# A minibinder against a Parcubacteria four-helix bundle protein

The surface covered by this binder had two parts. The target, a four-helix bundle protein from the Parcubacteria group, presented an extended loop bearing a phenylalanine, and a helical face where aromatic side chains lay among charged ones. The binder was an 85-residue protein of three helices. All structures and binding changes described here came from computation, not from experiment.

Target sequence: MGYKDYKRGNYGSAAGAGQTRHWGGKFGSGTFTPKKPVRSFRDLEVYQKTLECSVLIDKDILPALEKVKDSRIEELSKNAMAIPLYISEGHSLRFADFGLALGYIEKALSGCNRMSVYLDHIKGTYGDKVKVDLIEDLINRYTVVRGKIFRLEQSWKKFMNQDKENKK

Starting binder sequence: MSKEELLRKMKQSAIAARQYISNYYDHVFDDDDVDPEEKAAVDKQWPLRVRLLQLIRAVENDEISLEDAAAEYARIIAEMQRVSD

Here is the predicted structure of the unmutated complex.
Amino acid sequence: MGYKDYKRGNYGSAAGAGQTRHWGGKFGSGTFTPKKPVRSFRDLEVYQKTLECSVLIDKDILPALEKVKDSRIEELSKNAMAIPLYISEGHSLRFADFGLALGYIEKALSGCNRMSVYLDHIKGTYGDKVKVDLIEDLINRYTVVRGKIFRLEQSWKKFMNQDKENKK
Amino acid sequence: MSKEELLRKMKQSAIAARQYISNYYDHVFDDDDVDPEEKAAVDKQWPLRVRLLQLIRAVENDEISLEDAAAEYARIIAEMQRVSD
Repeated sequence: MGYKDYKRGNYGSAAGAGQTRHWGGKFGSGTFTPKKPVRSFRDLEVYQKTLECSVLIDKDILPALEKVKDSRIEELSKNAMAIPLYISEGHSLRFADFGLALGYIEKALSGCNRMSVYLDHIKGTYGDKVKVDLIEDLINRYTVVRGKIFRLEQSWKKFMNQDKENKK
Repeated sequence: MSKEELLRKMKQSAIAARQYISNYYDHVFDDDDVDPEEKAAVDKQWPLRVRLLQLIRAVENDEISLEDAAAEYARIIAEMQRVSD
């Protein structure tokens, strides 16, 4: 994870100088420039945790089942990867198109539920070929992270409601 | 400065304030994640952003002169910057 190595430059903030050209002048931005940088989707715990699960599935589950011809194994891997993709897409859109962003987050929530179902099925069908403890750990991880994705969705809804209120 | 330029700057600042507030709330999931000083700063930003959105609406609807809007915008931005420090 490389978020600690990335730093946006301090960008022309003129607050506190008391000069009128800080307001819209060529030496200052004339906009709010917080000291803390805006974080990327890579800093989201829910992105990190769901990506970790996808990696574990591809590294530890898929190889154990490589000789099994069952399309649900490919679907498991595809669903696992789709979740962090939905989170990243939703996060990127949360200021430009709130409805679409929420749609992506709802797909991530649904994806976590689908992962639990797929993992339950793999445990029941191929429990002699996979580490059942790993399957149960993954189910728990998806259950926990789904709760955190839900809280993220609630946070974004607060901003949507605030913006709608001020448009009246 | 033109109405269009003032609106562009105000809207940029509303987005930046939203990003600042979102960065806090997107990453706080339980009591162990709470930094009381950061929470206090973020909570002061909410009403300032509301003031800014209201000012944007007033400028869009020609309910305030550009001179008065620019002065109010400068006050809002100064306070936003102060409380984020």

At the start, binder helices 1 and 3 enclosed target Phe32 in the loop. Helix 1 also crossed target Arg94, Phe95, Trp156 and Phe159, while helix 2 reached target Gln162, Asp163 and Asn166. Every mutation was in the binder, and each mutant was built from the best design so far and compared with it.

## 1. Gln19Ile

Gln19Ile was predicted to be neutral and was not kept. Both glutamine and isoleucine at this helix 1 position rested against target Val38 and Phe95, which suggested that the amide was dispensable beside these nonpolar partners.

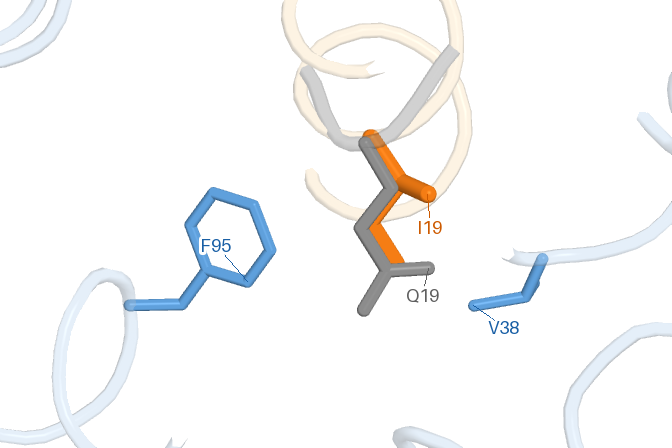
Gln19Ile beside target Val38 and Phe95, with the old side chain gray, the new one orange and target residues blue. Each close-up shows one of several predicted models, with close polar atoms joined by dashes; the discussion ignores those that don't recur across predictions.

## 2. Leu6Trp + Tyr20Glu

Leu6Trp + Tyr20Glu gave a predicted loss and was dropped. In helix 1, Leu6 had no stable target contact, whereas Tyr20 lay against target Phe32 and Pro34. The mutant could not be placed reliably. A carboxylate probably suited those nonpolar rings poorly, although the tryptophan may also have contributed.

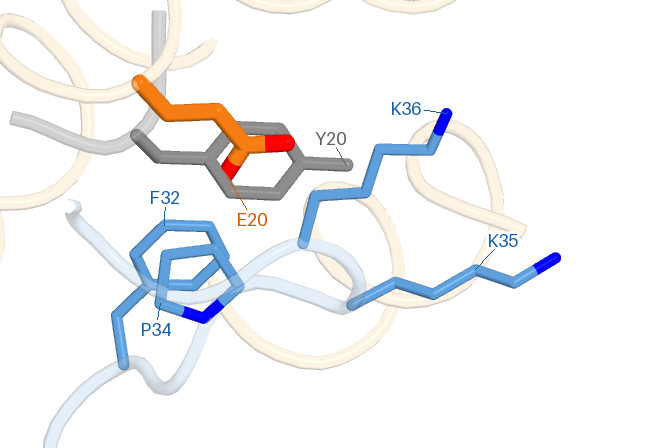
Tyr20Glu with target Phe32, Pro34, Lys35 and Lys36.

## 3. Ile21Tyr + Leu53Thr

For Ile21Tyr + Leu53Thr the predicted effect was negative, so the starting design stood. Ile21 in helix 1 had touched target Phe159, and Leu53 in helix 2 had touched target Asn166. No dependable binding mode emerged, leaving crowding by tyrosine and lost packing by threonine as possible explanations.

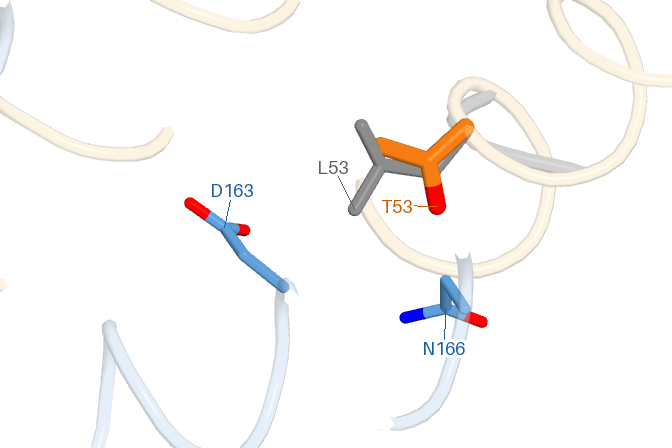
Leu53Thr in an overlay with target Asp163 and Asn166.

## 4. Asp31Pro

Asp31Pro brought a large predicted gain and was carried forward. Neither residue, in the loop after helix 1, made a steady target contact, but the binder shifted. Its Tyr25 gained a backbone hydrogen bond to target Ser155 and packing against target Lys158. Binder Arg18 left target Arg94 and Asp163 and approached target Lys167, while binder Gln19 left target Phe95. Proline restricts the backbone, so it may have acted indirectly by shaping the loop.

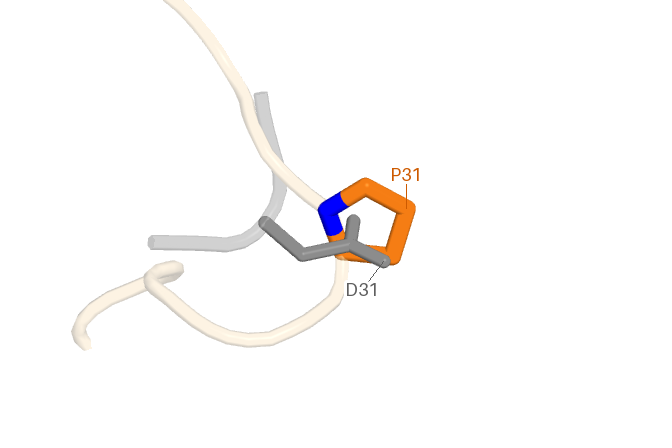
Asp31Pro in an overlay, with no target residue near enough to be drawn.

## 5. Gln45Lys + Ala70Gly

Gln45Lys + Ala70Gly was expected to reduce affinity and was discarded. Lysine in helix 2 packed against target Phe32, which glutamine had only grazed, but glycine in helix 3 gave up alanine's contact with target Trp23. The binder moved, and its Ser22 lost target Phe159. Glycine may have loosened the helix, though it was not tested alone.

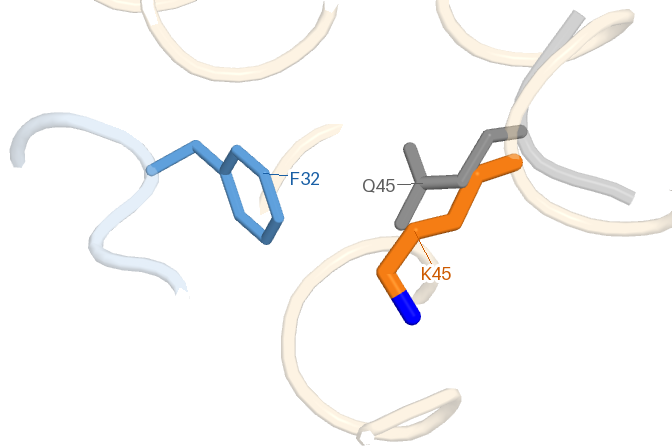
Gln45Lys next to target Phe32.

## 6. Arg18Lys + Phe29Ser

Arg18Lys + Phe29Ser was predicted to be harmful and was not retained. In a shifted pose, Lys18 in helix 1 formed a salt bridge with target Asp163 but lacked arginine's contact with target Phe95. Binder loop residue 29 traded target Ser155 for target Lys148 and a backbone hydrogen bond to target Arg151. Binder Asp26 and Ser22 lost hydrogen bonds to target His91 and Arg94, respectively, so the losses may have outweighed the new contacts.

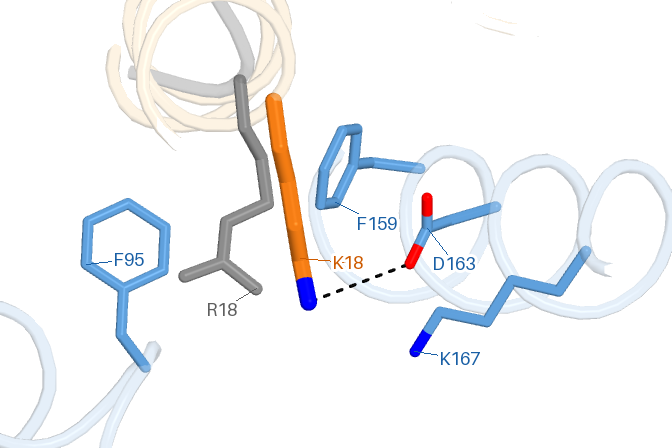
Arg18Lys among target Phe95, Phe159, Asp163 and Lys167.

## 7. Asp26Trp + Gln45Tyr

Asp26Trp + Gln45Tyr produced a large predicted loss and was rejected. Asp26 in helix 1 had formed a salt bridge with target Arg94 and hydrogen bonds with target His91 and Trp156. Tryptophan replaced that side-chain network with broad packing, including against target Phe95, Phe98 and Phe159, while binder Tyr45 met target Phe32. Bulk at a polar site was a plausible cause, although the tyrosine could have shared the blame.

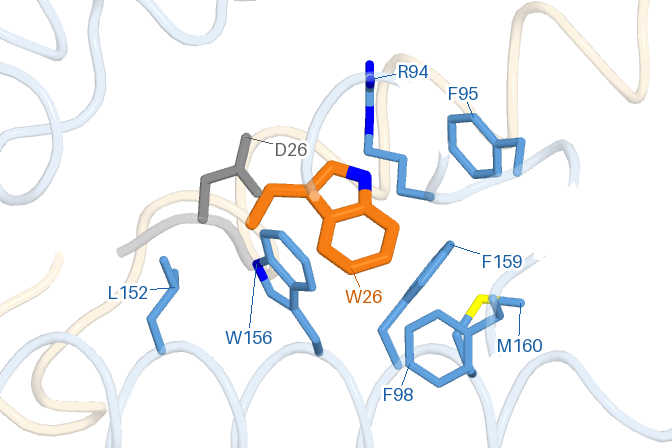
Asp26Trp with target residues including Arg94, Phe95, Trp156 and Phe159.

## 8. Arg18Gln + Asp26Lys + Val28Ala

The predicted effect of Arg18Gln + Asp26Lys + Val28Ala was strongly negative, and none was kept. Binder Arg18 had lain against target Phe95 and Phe159, while Val28 in the binder loop had no lasting partner. The mutant's position on the target was uncertain. Lysine put a positive charge where aspartate had paired with target Arg94, making repulsion a likely but unproven contributor.

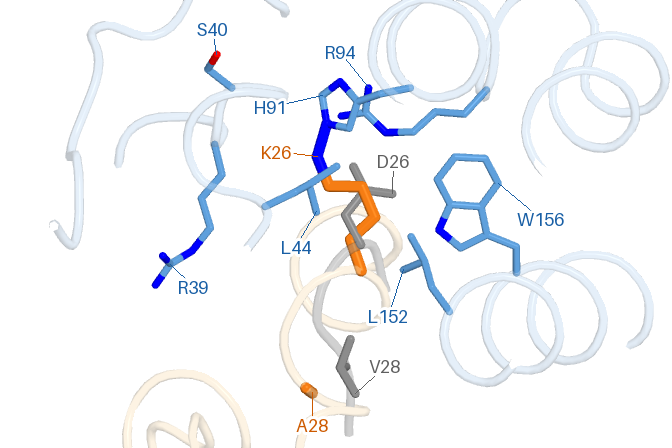
Asp26Lys and Val28Ala with target residues including Leu44, His91, Arg94 and Trp156.

## 9. Ser22Gly + Asn23Ser

Ser22Gly + Asn23Ser was expected to enhance affinity and became the best design so far. Ser22 had hydrogen-bonded to target Arg94 and touched target Phe95 and Phe159, and Asn23 had touched target Arg39. Their smaller replacements only brushed the target. However, binder Arg18 regained its salt bridge with target Asp163 and bonded to the backbone of target Phe95, while losing target Phe159. Binder Gln19 also returned to target Phe95. Trimming helix 1 perhaps let these neighbors settle more favorably.

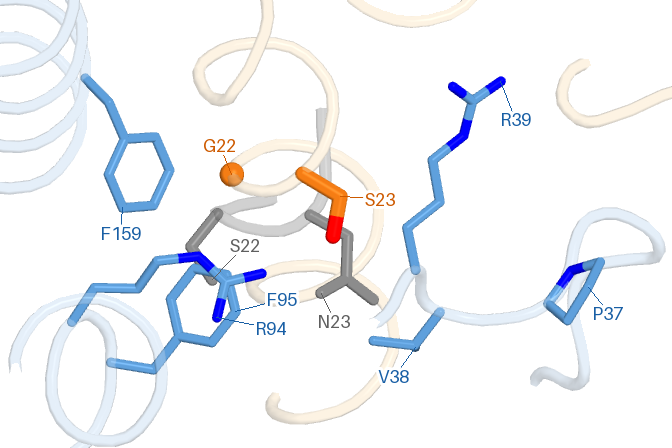
Ser22Gly and Asn23Ser near target Val38, Arg39, Arg94, Phe95 and Phe159.

## 10. Val28Leu + Tyr73Phe + Ala74Glu

Val28Leu + Tyr73Phe + Ala74Glu led to a predicted loss and was set aside. Binder Leu28 only skimmed target Ser155 and Lys158. In helix 3, removing the Tyr73 hydroxyl removed a hydrogen bond to the backbone of target Gly30, and Glu74 lacked alanine's contact with target Phe27. Binder Tyr20 also lost target Phe32, suggesting a poorer fit around the target loop.

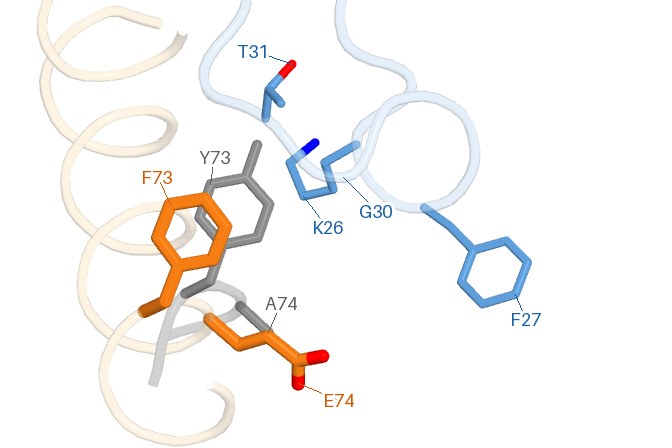
Tyr73Phe and Ala74Glu beside target Lys26, Phe27, Gly30 and Thr31.

## 11. Arg18Phe

Arg18Phe left predicted affinity about the same and was not adopted. Arginine's salt bridge with target Asp163 and hydrogen bond to the target Phe95 backbone gave way to ring packing against target Phe95, Phe159, Met160 and Asp163. That packing, with contacts gained elsewhere as the binder shifted, may have offset the missing polar bonds.

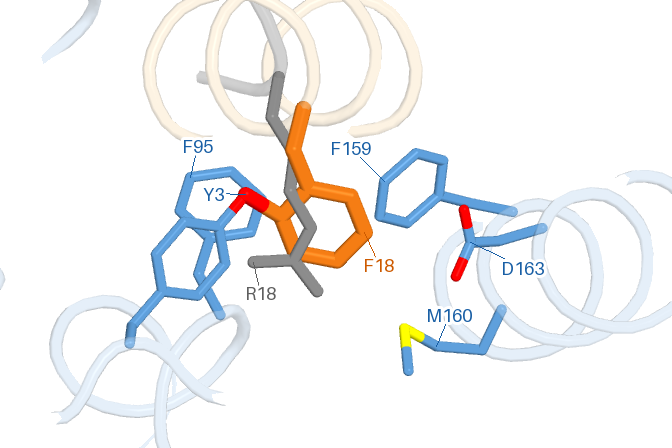
Arg18Phe with target Tyr3, Phe95, Phe159, Met160 and Asp163.

## 12. Val28Ala + Gln45Met

Val28Ala + Gln45Met was predicted to be harmless but no better, and was left behind. Binder residue 28 still had no regular partner. Met45 packed against target Phe32, and the backbone of binder Ser23 bonded to target Arg39, yet these additions brought no evident benefit.

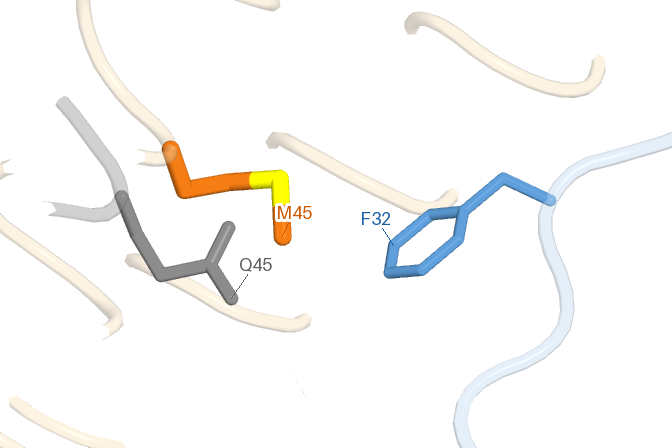
Gln45Met beside target Phe32.

## 13. Glu63Asp + Ile64Trp

Glu63Asp + Ile64Trp had a neutral predicted effect, so the best design so far stood. Both positions lay in the loop between binder helices 2 and 3, without persistent target contacts before or after. That probably explained the tolerance, even though the pose changed.

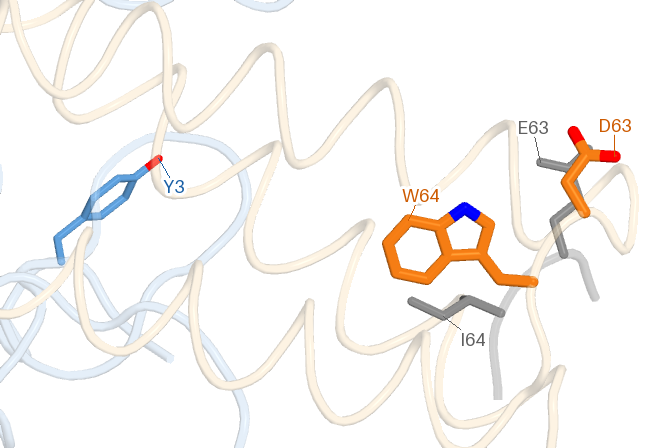
Glu63Asp and Ile64Trp with target Tyr3.

## 14. Arg18Met

Arg18Met was expected to reduce affinity greatly and was discarded. Methionine touched target Phe95 and Phe159 but made neither of arginine's polar bonds. Unlike phenylalanine, it did not pack against target Met160 or Asp163, so it may have offered too little in exchange. The accompanying shift also brought binder Arg49 near the like charge of target Lys167.

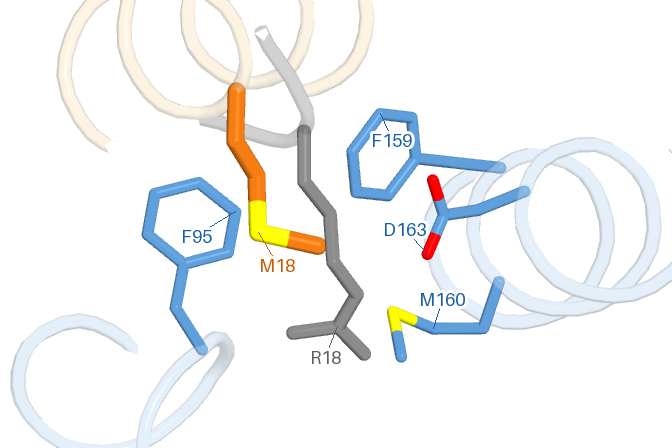
Arg18Met among target Phe95, Phe159, Met160 and Asp163.

## 15. Asp26Ser

Asp26Ser gave neither a predicted gain nor a loss, and aspartate stayed. Serine replaced the salt bridge to target Arg94 with a hydrogen bond and bonded to target Trp156 through its backbone. Binder His27 took over contacts with target Leu44 and His91, although binder Tyr25 lost some packing. A negative charge thus seemed optional when a small polar residue and its neighbor could maintain the network.

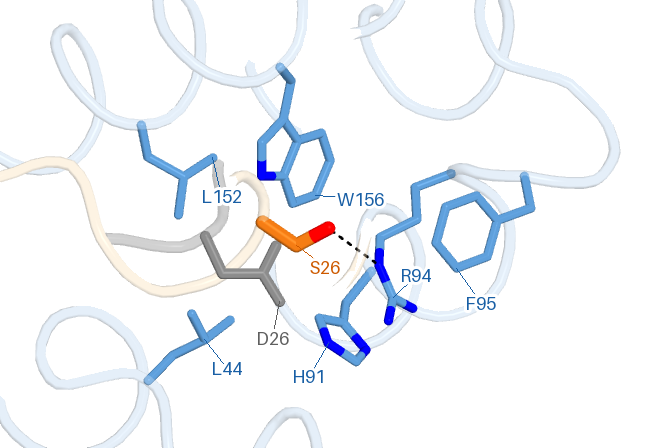
Asp26Ser with target residues including Leu44, His91, Arg94 and Trp156.

## 16. Arg49Tyr + Ile77Val

Arg49Tyr + Ile77Val was predicted to be helpful, and both mutations were kept. In helix 2, tyrosine hydrogen-bonded to target Asp163 in place of arginine's salt bridge. In helix 3, valine only grazed target Phe32, where isoleucine had packed. Binder Glu38 gained a salt bridge with target Arg39, and binder Leu53 and Asp85 gained packing against target Lys167 and Lys35, respectively. These adjustments may have helped, but neither mutation could be credited alone.

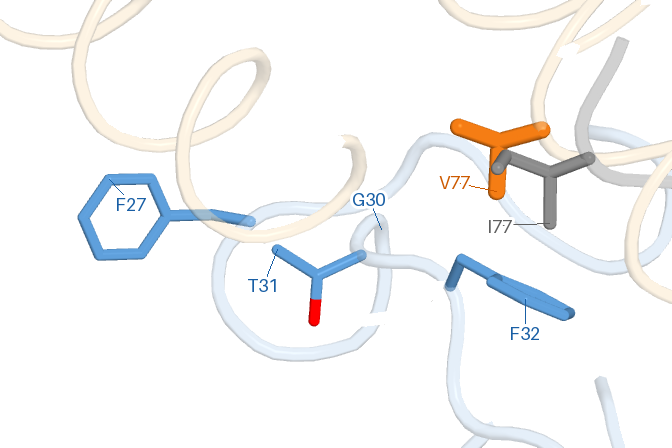
Ile77Val near target Phe27, Gly30, Thr31 and Phe32.

## 17. Ala17Ser + Glu38Ala

Ala17Ser + Glu38Ala made little predicted difference and was not carried forward. Serine in helix 1 preserved alanine's contact with target Phe32. Ala38 in helix 2 surrendered salt bridges with target Lys36 and Arg39, suggesting that they contributed little, as often happens when water competes for charged groups.

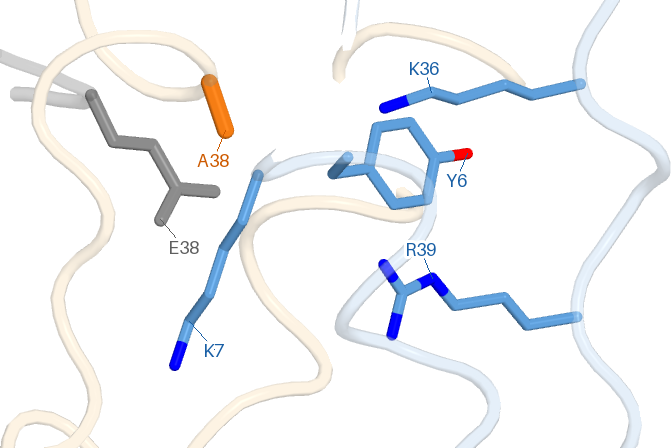
Glu38Ala with target Tyr6, Lys7, Lys36 and Arg39.

## 18. Gln19Ile + Phe29Ala + Glu38Gln

For Gln19Ile + Phe29Ala + Glu38Gln the predicted effect was positive, and all three were kept. Ile19 retained contact with target Phe95, and Gln38 lost glutamate's salt bridges. Phe29 had lain across target Arg151, Leu152 and Ser155; after a shift in pose, Ala29 touched that arginine and bonded to it through the binder backbone. The smaller residue may have eased the fit, but Ser29 had made the same bond in unfavorable mutant 6, so the bond alone did not explain the gain.

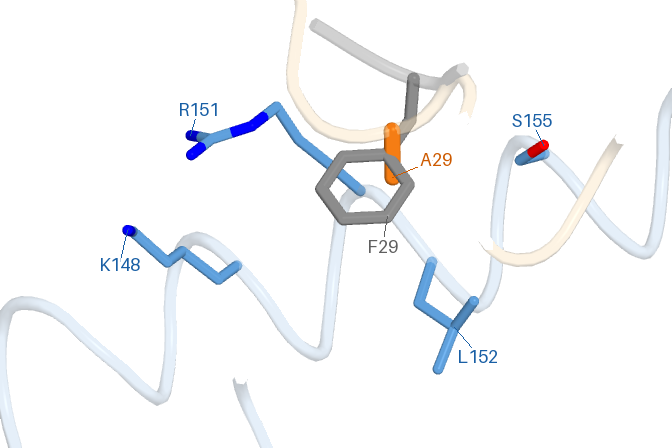
Phe29Ala beside target Lys148, Arg151, Leu152 and Ser155.

## The final design and the target's preferences

Mutant 18 was the best design overall, with a large predicted gain over the start and a confidently modelled interface. It carried Gln19Ile + Ser22Gly + Asn23Ser + Phe29Ala + Asp31Pro + Glu38Gln + Arg49Tyr + Ile77Val.

Final binder sequence: MSKEELLRKMKQSAIAARIYIGSYYDHVADPDDVDPEQKAAVDKQWPLYVRLLQLIRAVENDEISLEDAAAEYARIVAEMQRVSD

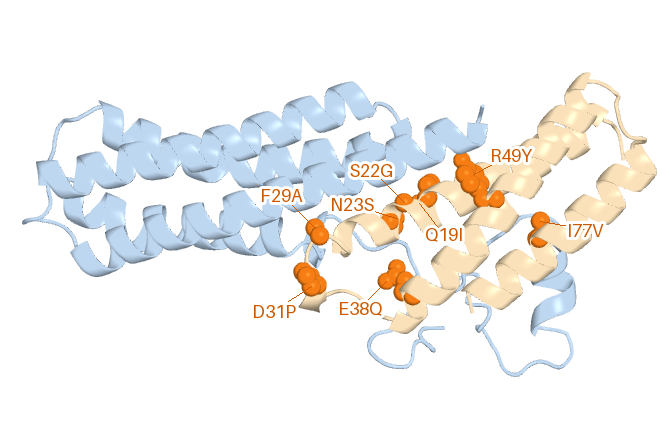
The whole final complex, with the target pale blue, the binder pale orange and side chains that differ from the start as orange spheres.

At the target loop, the predictions favored a largely nonpolar enclosure for target Phe32, built from small binder residues at 13, 16, 17 and 84 together with Tyr20, Val77, Met80 and Gln81. Binder Ser13, Tyr73 and Gln81 supplied hydrogen bonds to the loop's backbone.

On the helical face, they favored a small polar residue, aspartate or serine, at binder position 26, facing target Arg94 and Trp156. Binder position 18 accepted arginine's polar bonds or phenylalanine's broad packing. Binder Ile19, Ile21, Tyr25 and Trp46 covered the patch around target Phe95 and Phe159. Proline at binder position 31 was the only mutation predicted to help on its own. Small residues at 22, 23 and 29 and tyrosine at 49 were favored within particular combinations, while the salt bridges from 38 appeared dispensable.

The predictions argued most directly against methionine at binder position 18. With less certainty, since other mutations accompanied them, they also disfavored tryptophan or lysine at 26, glutamate at 20 or 74, glycine at 70 and loss of the hydroxyl at 73.